Side-chain swaps in a nanobody against a DUF4253 protein

The target, a cyanobacterial DUF4253 domain-containing protein, or possibly one domain of it: MTPLRNSAILKASSGSSPNRDRPMPTAHTPAKFAPLYEQQTEAPNFDLETDDIVAKLQAWDEQYGVEIQDVENDALTVMFQTLPEELESLAADIYEFCPDVIDQHFGCFDSIVEDLAPADMSPELAELIAGVDFTNEEFGMTLLIKSLQINKGVGLWWD

The starting nanobody: EVQLVESGGGLVQAGDSLRLSCTASGRTSIIFLMAWFRQAPGKEREFVSVIRRRGHFTDYADSVRGRFSISADSAKNTVYLQMNSLKPEDTAVYYCAVAAYFNYLSGNYERTIDHWGQGTQVTVSS

The predicted pose of the binder on its target:
């Protein structure tokens, strides 16, 4: 099974003619995503090549405005300049793109909360989990949405 | 409950190197970040370095960048701080710390820490 077989939707500018005299679009630039090519950021076990990741970030950049930081060969941090009013669609898109954000992080928080005494919880953890029903199977998605509201960003990695 | 055991502290001379270790045990599934902080006499505790358990994220305080290196052995739940070119100003108690959650907009890693080790003394004589 080859998920993301349609990675041909990438339109990276590599191999393009020089852009003398042509007005530059303001929506995004290949230069801001150059660190992903320098680091060869990719997720082979998820069928994501560097171009697939850049294509996704370009789409988010057009919709929300993004800045990236902490780029590694299997990870990066994405900061959103604006967030949609309905975060559920963005959160679902993030999960589909990078399942470990929930599967190896937010989806594990029921165990985390069980293991920490309330006096040991950081203020930021306490804010995140406030009011969350951990018996709800979708608590990981709820936490991702709350984290997006608080942080305007997300750390992505592929194991 | 998670437990953190630091080791590797000691007395050294300026210019020397030391390697600190911190091994986590118990319910280590709660560990998303592992970090080092330090507190010098008469000063507030300050951030030194952090590493994320998953992926390759690392960060450093400006005062140690280029001299200190953080690394991890995930199989042993151990984080290391390699401290090179030590200065008298690096004299402090060094604390291992862990967090279950990372706030990407916070400029203050200390606010994310859920559990602290007991600390290990590093003394750098001139």
């Amino acid at each position: 099974m080859t998920p993301l077989r349609n990675s041909a939707i990438l339109k990276a500018s590599s191999g393009s003619s020089p852009n003398r005299d042509r007005p530059m679009p303001t929506a995004h630039t290949p230069a801001k995503f150059a660190p992903l090519y320098e680091q060869q950021t990719e997720a082979p076990n998820f069928d994501l090549e560097t171009d697939d990741i850049v294509a996704k970030l370009q789409a988010w950049d057009e919709q929300y405005g993004v800045e990236i930081q902490d780029v590694e060969n299997d990870a990066l941090t994405v900061m959103f300049q604006t967030l949609p009013e309905e975060l559920e669609s963005l959160a679902a898109d993030i999960y589909e793109f990078c399942p470990d954000v929930i599967d190896q992080h937010f989806g594990c928080f029921d165990s985390i909360v069980e293991d920490l005494a309330p006096a040991d919880m950081s203020p930021e953890l306490a804010e995140l989990i406030a009011g969350v029903d951990f018996t709800n199977e979708e608590f990981g998605m709820t936490l991702l949405i709350k984290s997006l509201q608080i942080n305007k960003g997300v750390g992505l990695w592929w194991d | 409950e998670v437990q953190l055991v630091e080791s590797g502290g000691g007395l050294v001379q300026a210019g020397d190197s030391l390697r600190l270790s911190c091994t986590a045990s118990g319910r280590t599934s709660i560990i998303f970040l592992m970090a080092w902080f330090r507190q010098a006499p008469g000063k507030e505790r300050e951030f030194v370095s952090v590493i994320r358990r998953r992926g390759h994220f690392t960060d450093y305080a400006d005062s140690v960048r280029g001299r200190f290196s953080i690394s991890a052995d995930s199989a042993k739940n151990t984080v290391y701080l390699q401290m090179n070119s030590l200065k008298p100003e690096d004299t402090a108690v060094y604390y291992c710390a862990v967090a279950a959650y990372f706030n990407y907009l916070s400029g203050n890693y200390e606010r994310t820490i859920d559990h602290w080790g007991q600390g290990t003394q590093v003394t750098v004589s001139s």

The site spans target helices bearing hydrophobic residues such as Phe106, Ile112 and Leu128, and strands bearing Thr77 and Trp157, with acidic residues scattered around them. Numbering runs sequentially along each chain, not by an antibody scheme. All structures and binding effects here are computed, not measured. Each mutant is made from, and compared with, the best design so far.

1. Does T112S disrupt the binder's association with the target? No, association is predicted to be greatly promoted, and this becomes the best design so far. In CDR3, serine keeps threonine's backbone hydrogen bond to target Ser122. Elsewhere, binder Arg52 gains a salt bridge to target Asp70 and a hydrogen bond to Thr77. Shedding a methyl may let the loops settle better, though the local contact doesn't explain the gain.

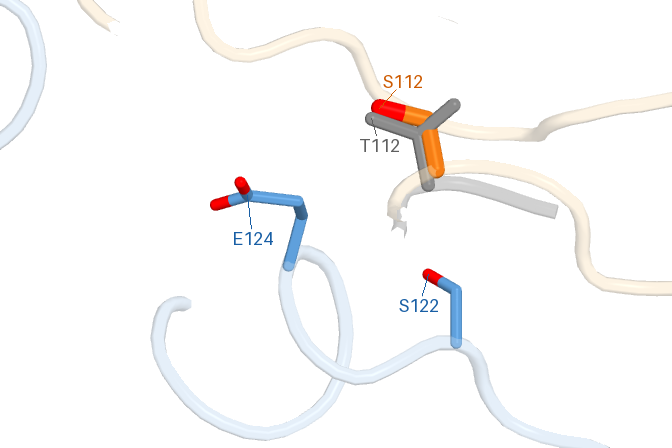
T112S near target Ser122 and Glu124, with the old side chain gray, the new one orange and target residues blue. These views use one predicted model apiece and draw its polar contacts as dashes; a bond that most other predictions lack is treated as absent in the text.

2. Is the R54F/G55L/D114N mutant predicted to bind more strongly? No, it appears to bind more weakly. In CDR2, Phe54 gives up arginine's salt bridge to target Asp159 and its contacts with Gln104 and Trp157, while Leu55 finds no lasting partner. In CDR3, Asn114 still hydrogen-bonds to target Ser122. The lost charge pair is a plausible cause, but no swap is isolated.

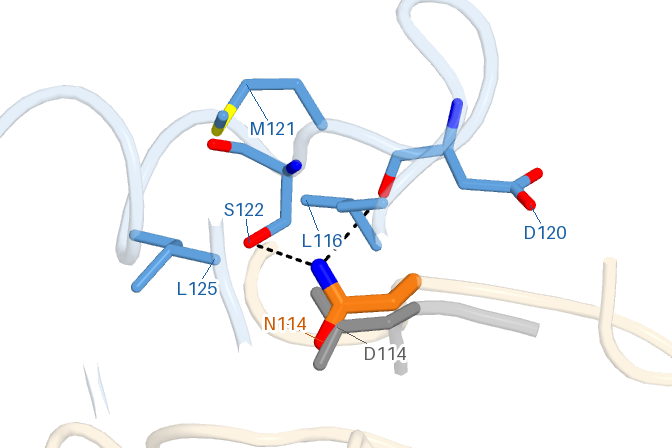
D114N with target Leu116, Asp120 and Ser122.

3. What's F32V/N103L/S112K likely to do to binding? Likely diminish it greatly, with no reliable binding pose emerging. Before the swaps, CDR1's Phe32 rests on target His105 and Trp157, while CDR3's Asn103 and Ser112 hydrogen-bond to target Glu124 and Ser122. Valine has less reach and leucine's side chain cannot hydrogen-bond, but the blame can't be apportioned.

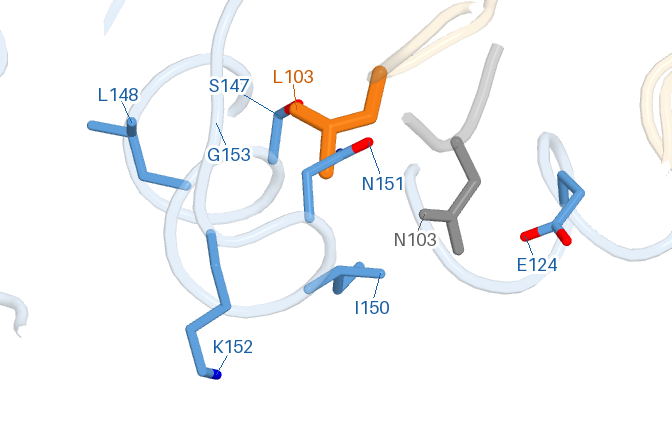
N103L overlaid on the earlier design's pose, near target Glu124 and Asn151.

4. Does G55V disrupt association? Yes, the prediction is severe disruption. The binder's Gly55 only grazes the target around Ala75, Trp157 and Asp159. Valine presses against Ala75, and the binder shifts position. This part of CDR2 may lack room for a bulky side chain, or need glycine's flexible backbone.

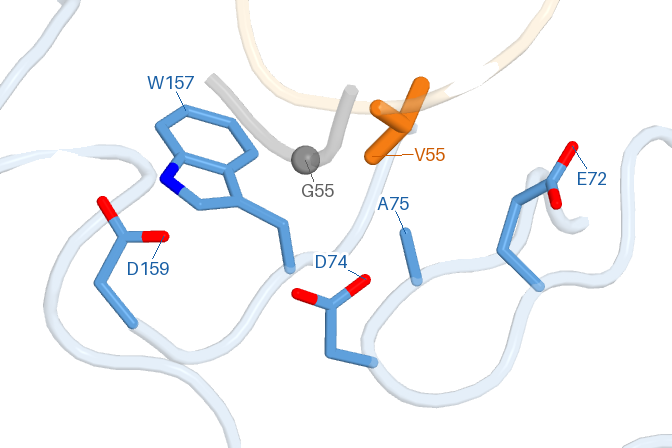
G55V with target Ala75, Trp157 and Asp159.

5. Is the A100Y mutant predicted to bind more strongly? Yes, it appears to, and it becomes the best design so far. Like alanine, this CDR3 tyrosine lies against target Ile112 and hydrogen-bonds through its backbone to His105. The ring probably covers the hydrophobic helix face more fully. CDR1 also gains contacts with target Cys108 and Ser111, although CDR2 loses hydrogen bonds to Gln104 and Asp74.

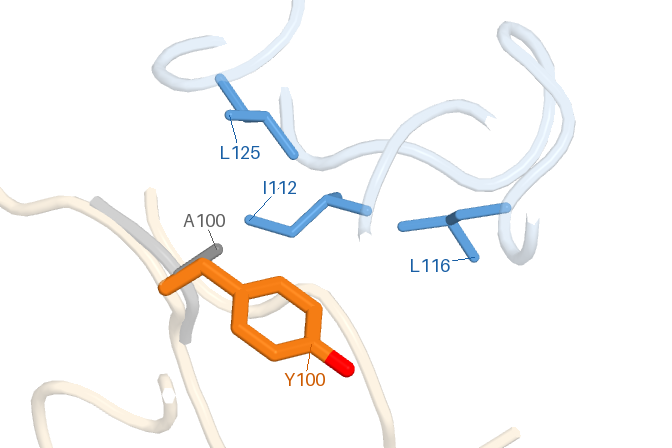
A100Y with target Ile112, Leu116 and Leu125.

6. What's F57E/D59S/G107I likely to do to binding? Likely diminish it. In CDR2, Phe57 lies against target Asp70, and glutamate puts a like charge there, which probably repels. Binder positions 59 and 107 go from brushing the target's N-terminus to having no stable contact, and binder Ser106 loses its hydrogen bond to target Glu124, so repulsion may not be the whole story.

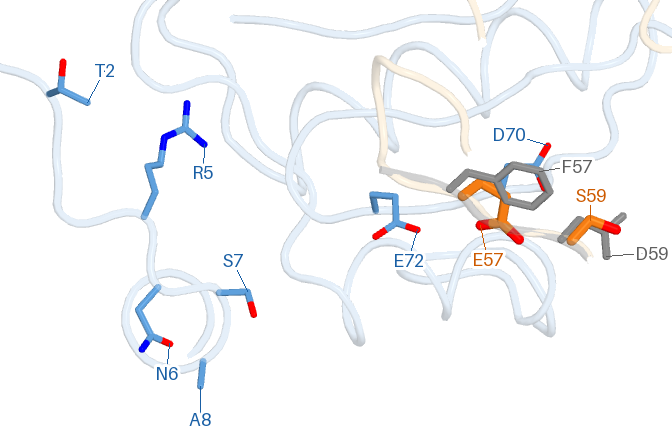
F57E and D59S near target Asp70, Glu72 and N-terminal residues.

7. Does R54H/G107L/D114G disrupt association? Yes, it is predicted to be badly disrupted. The binder's His54 stays on target Trp157 and hydrogen-bonds to Asp159, and Leu107 merely skims the target's N-terminus. Gly114, however, forfeits aspartate's hydrogen bonds to target Ser122 and its packing against Leu116 and Leu125. Binder hydrogen bonds to target Glu124 also vanish, suggesting a loosened CDR3.

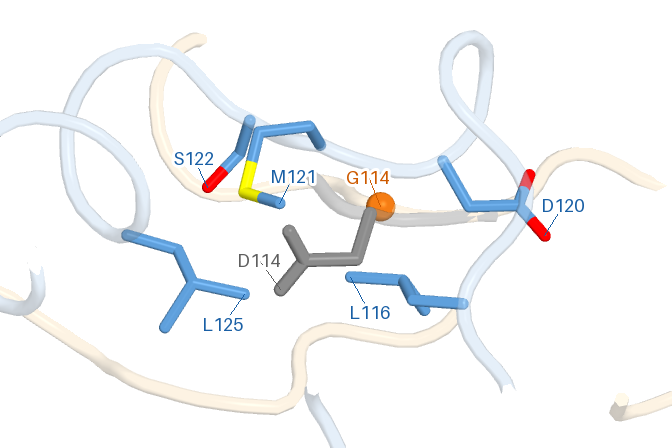
D114G with target Leu116, Ser122 and Leu125.

8. Is the Y100F mutant predicted to bind more strongly? No, it appears comparable, so tyrosine stays. Phenylalanine keeps the contact with target Ile112 and adds Leu116, while the backbone hydrogen bond to His105 drops out. The ring, rather than its hydroxyl, seems to be what counts.

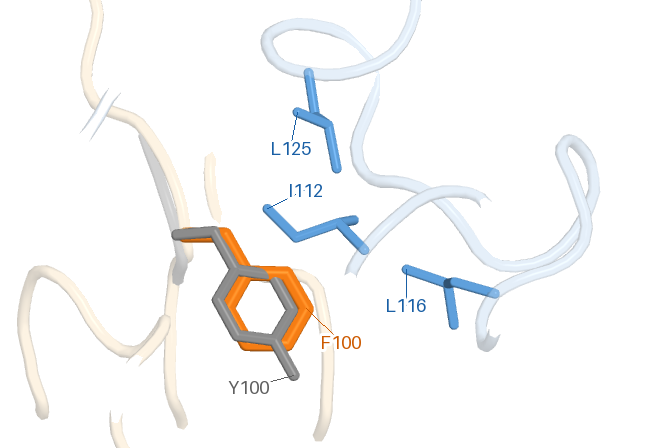
Y100F with target Ile112, Leu116 and Leu125.

9. What's F57Q/Y101H/R111I likely to do to binding? Likely diminish it sharply, and no pose is modelled with confidence. Beforehand, CDR3's Tyr101 nestles among target Phe106, Phe109, Leu125 and Leu128, Arg111 forms a salt bridge with target Glu124, and Phe57 touches target Asp70. Histidine is smaller and more polar than tyrosine, and isoleucine has no charge, so either could be responsible.

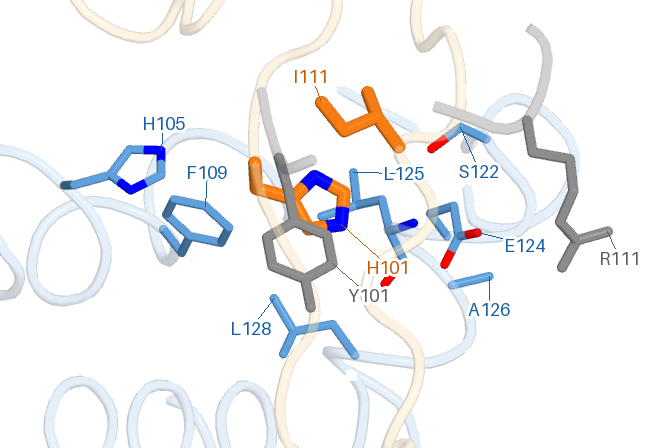
Y101H and R111I overlaid on the earlier design's pose, near target Phe109, Glu124 and Leu128.

10. Does L105H/S106T/S112F disrupt association? Yes, heavily, according to the prediction. Of these CDR3 residues, His105 keeps leucine's contact with target Asn151 and adds a hydrogen bond to it. Thr106 loses serine's hydrogen bond to target Glu124, and Phe112 trades the backbone bond to target Ser122 for packing on Glu124. Binder Asn103 also loses its bond to Glu124, so added bulk may be disturbing this polar cluster.

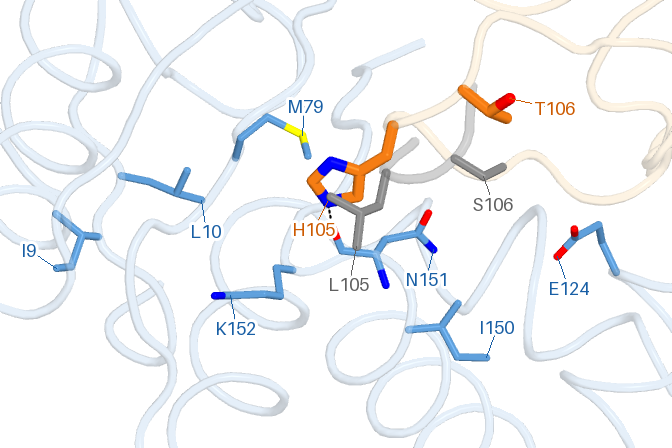
L105H and S106T with target Met79, Glu124 and Asn151.

11. Is the F57G mutant predicted to bind more strongly? No, it appears about the same and is not carried forward. The ring's contact with target Asp70 gives way to a backbone hydrogen bond with target Glu72. An aromatic side chain seems dispensable at this acidic edge.

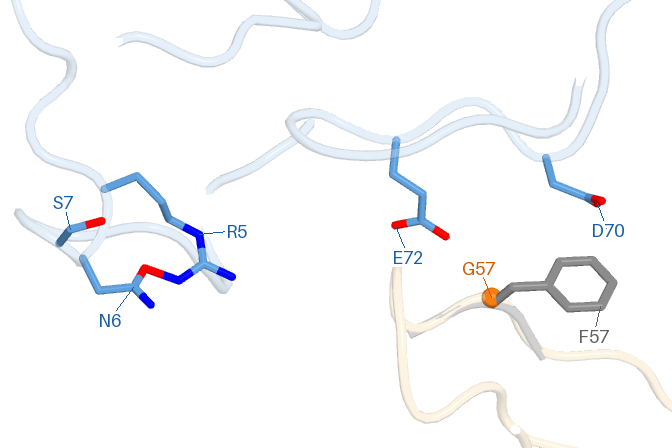
F57G with target Asp70 and Glu72.

12. What's Y100K likely to do to binding? Likely diminish it a great deal. Lysine preserves the backbone bond to target His105 and the contact with Ile112, and even reaches Leu125. But it places a charge against hydrophobic side chains, which is probably costly, and the binder's neighboring Tyr101 loses touch with target Phe109.

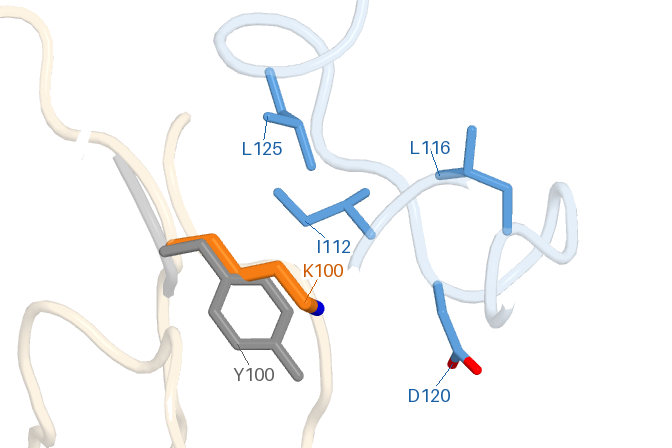
Y100K with target Ile112, Leu116 and Leu125.

13. Does N103Y disrupt association? Yes, a large disruption is predicted. The binder's asparagine hydrogen-bonds to target Glu124, whereas tyrosine lies against target Asn151 instead. The pose moves, and binder Arg52 loses its salt bridge to target Asp70. A compact polar side chain seems to fit here much better than a bulky one.

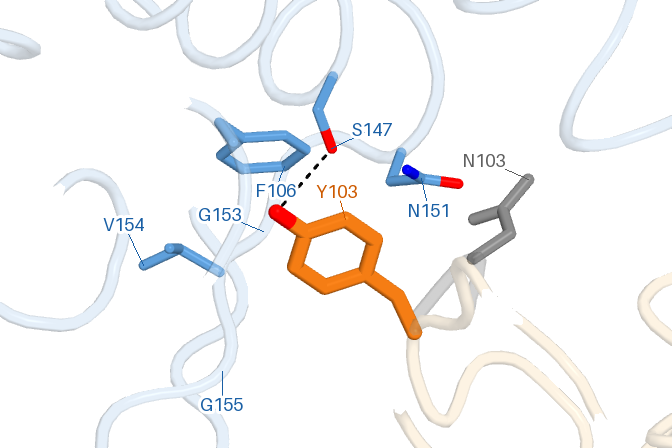
N103Y with the old binder overlaid on the new pose, near target Ser147, Asn151 and Val154.

14. Is the H56G/F57A/Y101F mutant predicted to bind more strongly? Yes, it appears to, making it the best design so far. In CDR2, the smaller residues keep a glancing contact with target Glu72 and packing on Asp70. Phe101 gives up tyrosine's hydrogen bonds to target Ser147 and Asn151, but stays against Phe106 and Leu128 and reaches Ile150. Binder Phe102 gains a backbone bond to target Asn151. CDR3 may sit better without the hydroxyl, though the three swaps share the credit.

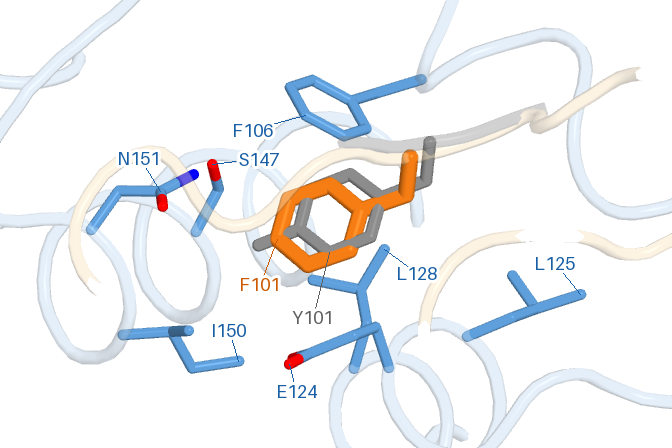
Y101F with target Phe106, Leu128, Ile150 and Asn151.

15. What's S106R likely to do to binding? Likely next to nothing, so serine stays. By now this CDR3 serine scarcely reaches target Glu124, while arginine forms salt bridges with both Glu124 and Glu127. Binder Tyr104 meanwhile loses contact with target Val154. The new charge pairs may only repay the cost of shedding water and immobilizing a long side chain.

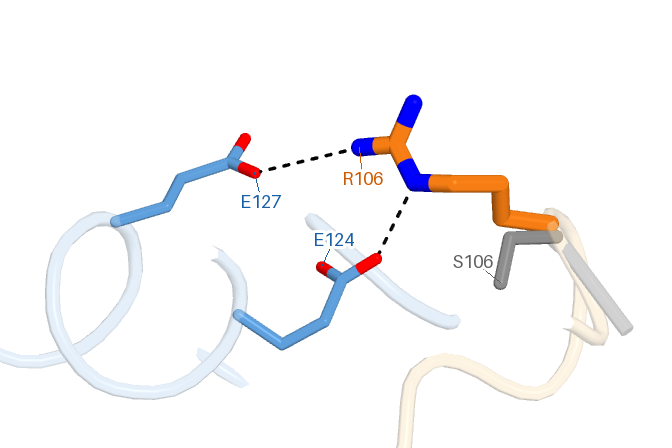
S106R with target Glu124 and Glu127.

The best design overall carries H56G/F57A/A100Y/Y101F/T112S and is predicted to bind far better than the start, with a confidently modelled interface: EVQLVESGGGLVQAGDSLRLSCTASGRTSIIFLMAWFRQAPGKEREFVSVIRRRGGATDYADSVRGRFSISADSAKNTVYLQMNSLKPEDTAVYYCAVAYFFNYLSGNYERSIDHWGQGTQVTVSS

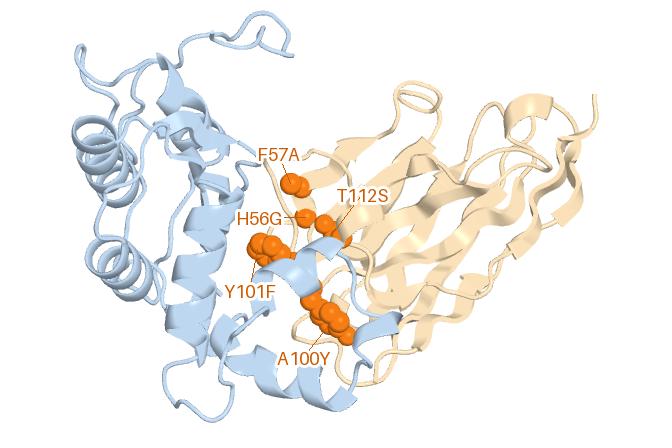
The final complex, with the target pale blue, the binder pale orange and side chains that differ from the start as orange spheres.

What does this target want from a binder? The predictions favor a CDR3 that covers its hydrophobic helices with aromatic rings: tyrosine or phenylalanine at 100 against target Ile112, and phenylalanine at 101 against target Phe106, Leu128 and Ile150. Binder Tyr104 and Leu105 extend that cover toward target Met79. Around it they favor well-placed polar groups: binder Asn103 and Arg111 at target Glu124, and Ser112 and Asp114 at target Ser122. In the final model, binder Arg27, Arg52 and Arg54 also pair with target Asp115, Asp70 and Asp159, respectively.

In CDR2, the predictions favor glycine at 55 and allow small residues at 56 and 57. They argue against lysine at 100, bulk at 55 or 103 and, less certainly, bulk at 112 or an acid facing target Asp70. Extra salt bridges alone, as from position 106, need not improve predicted binding.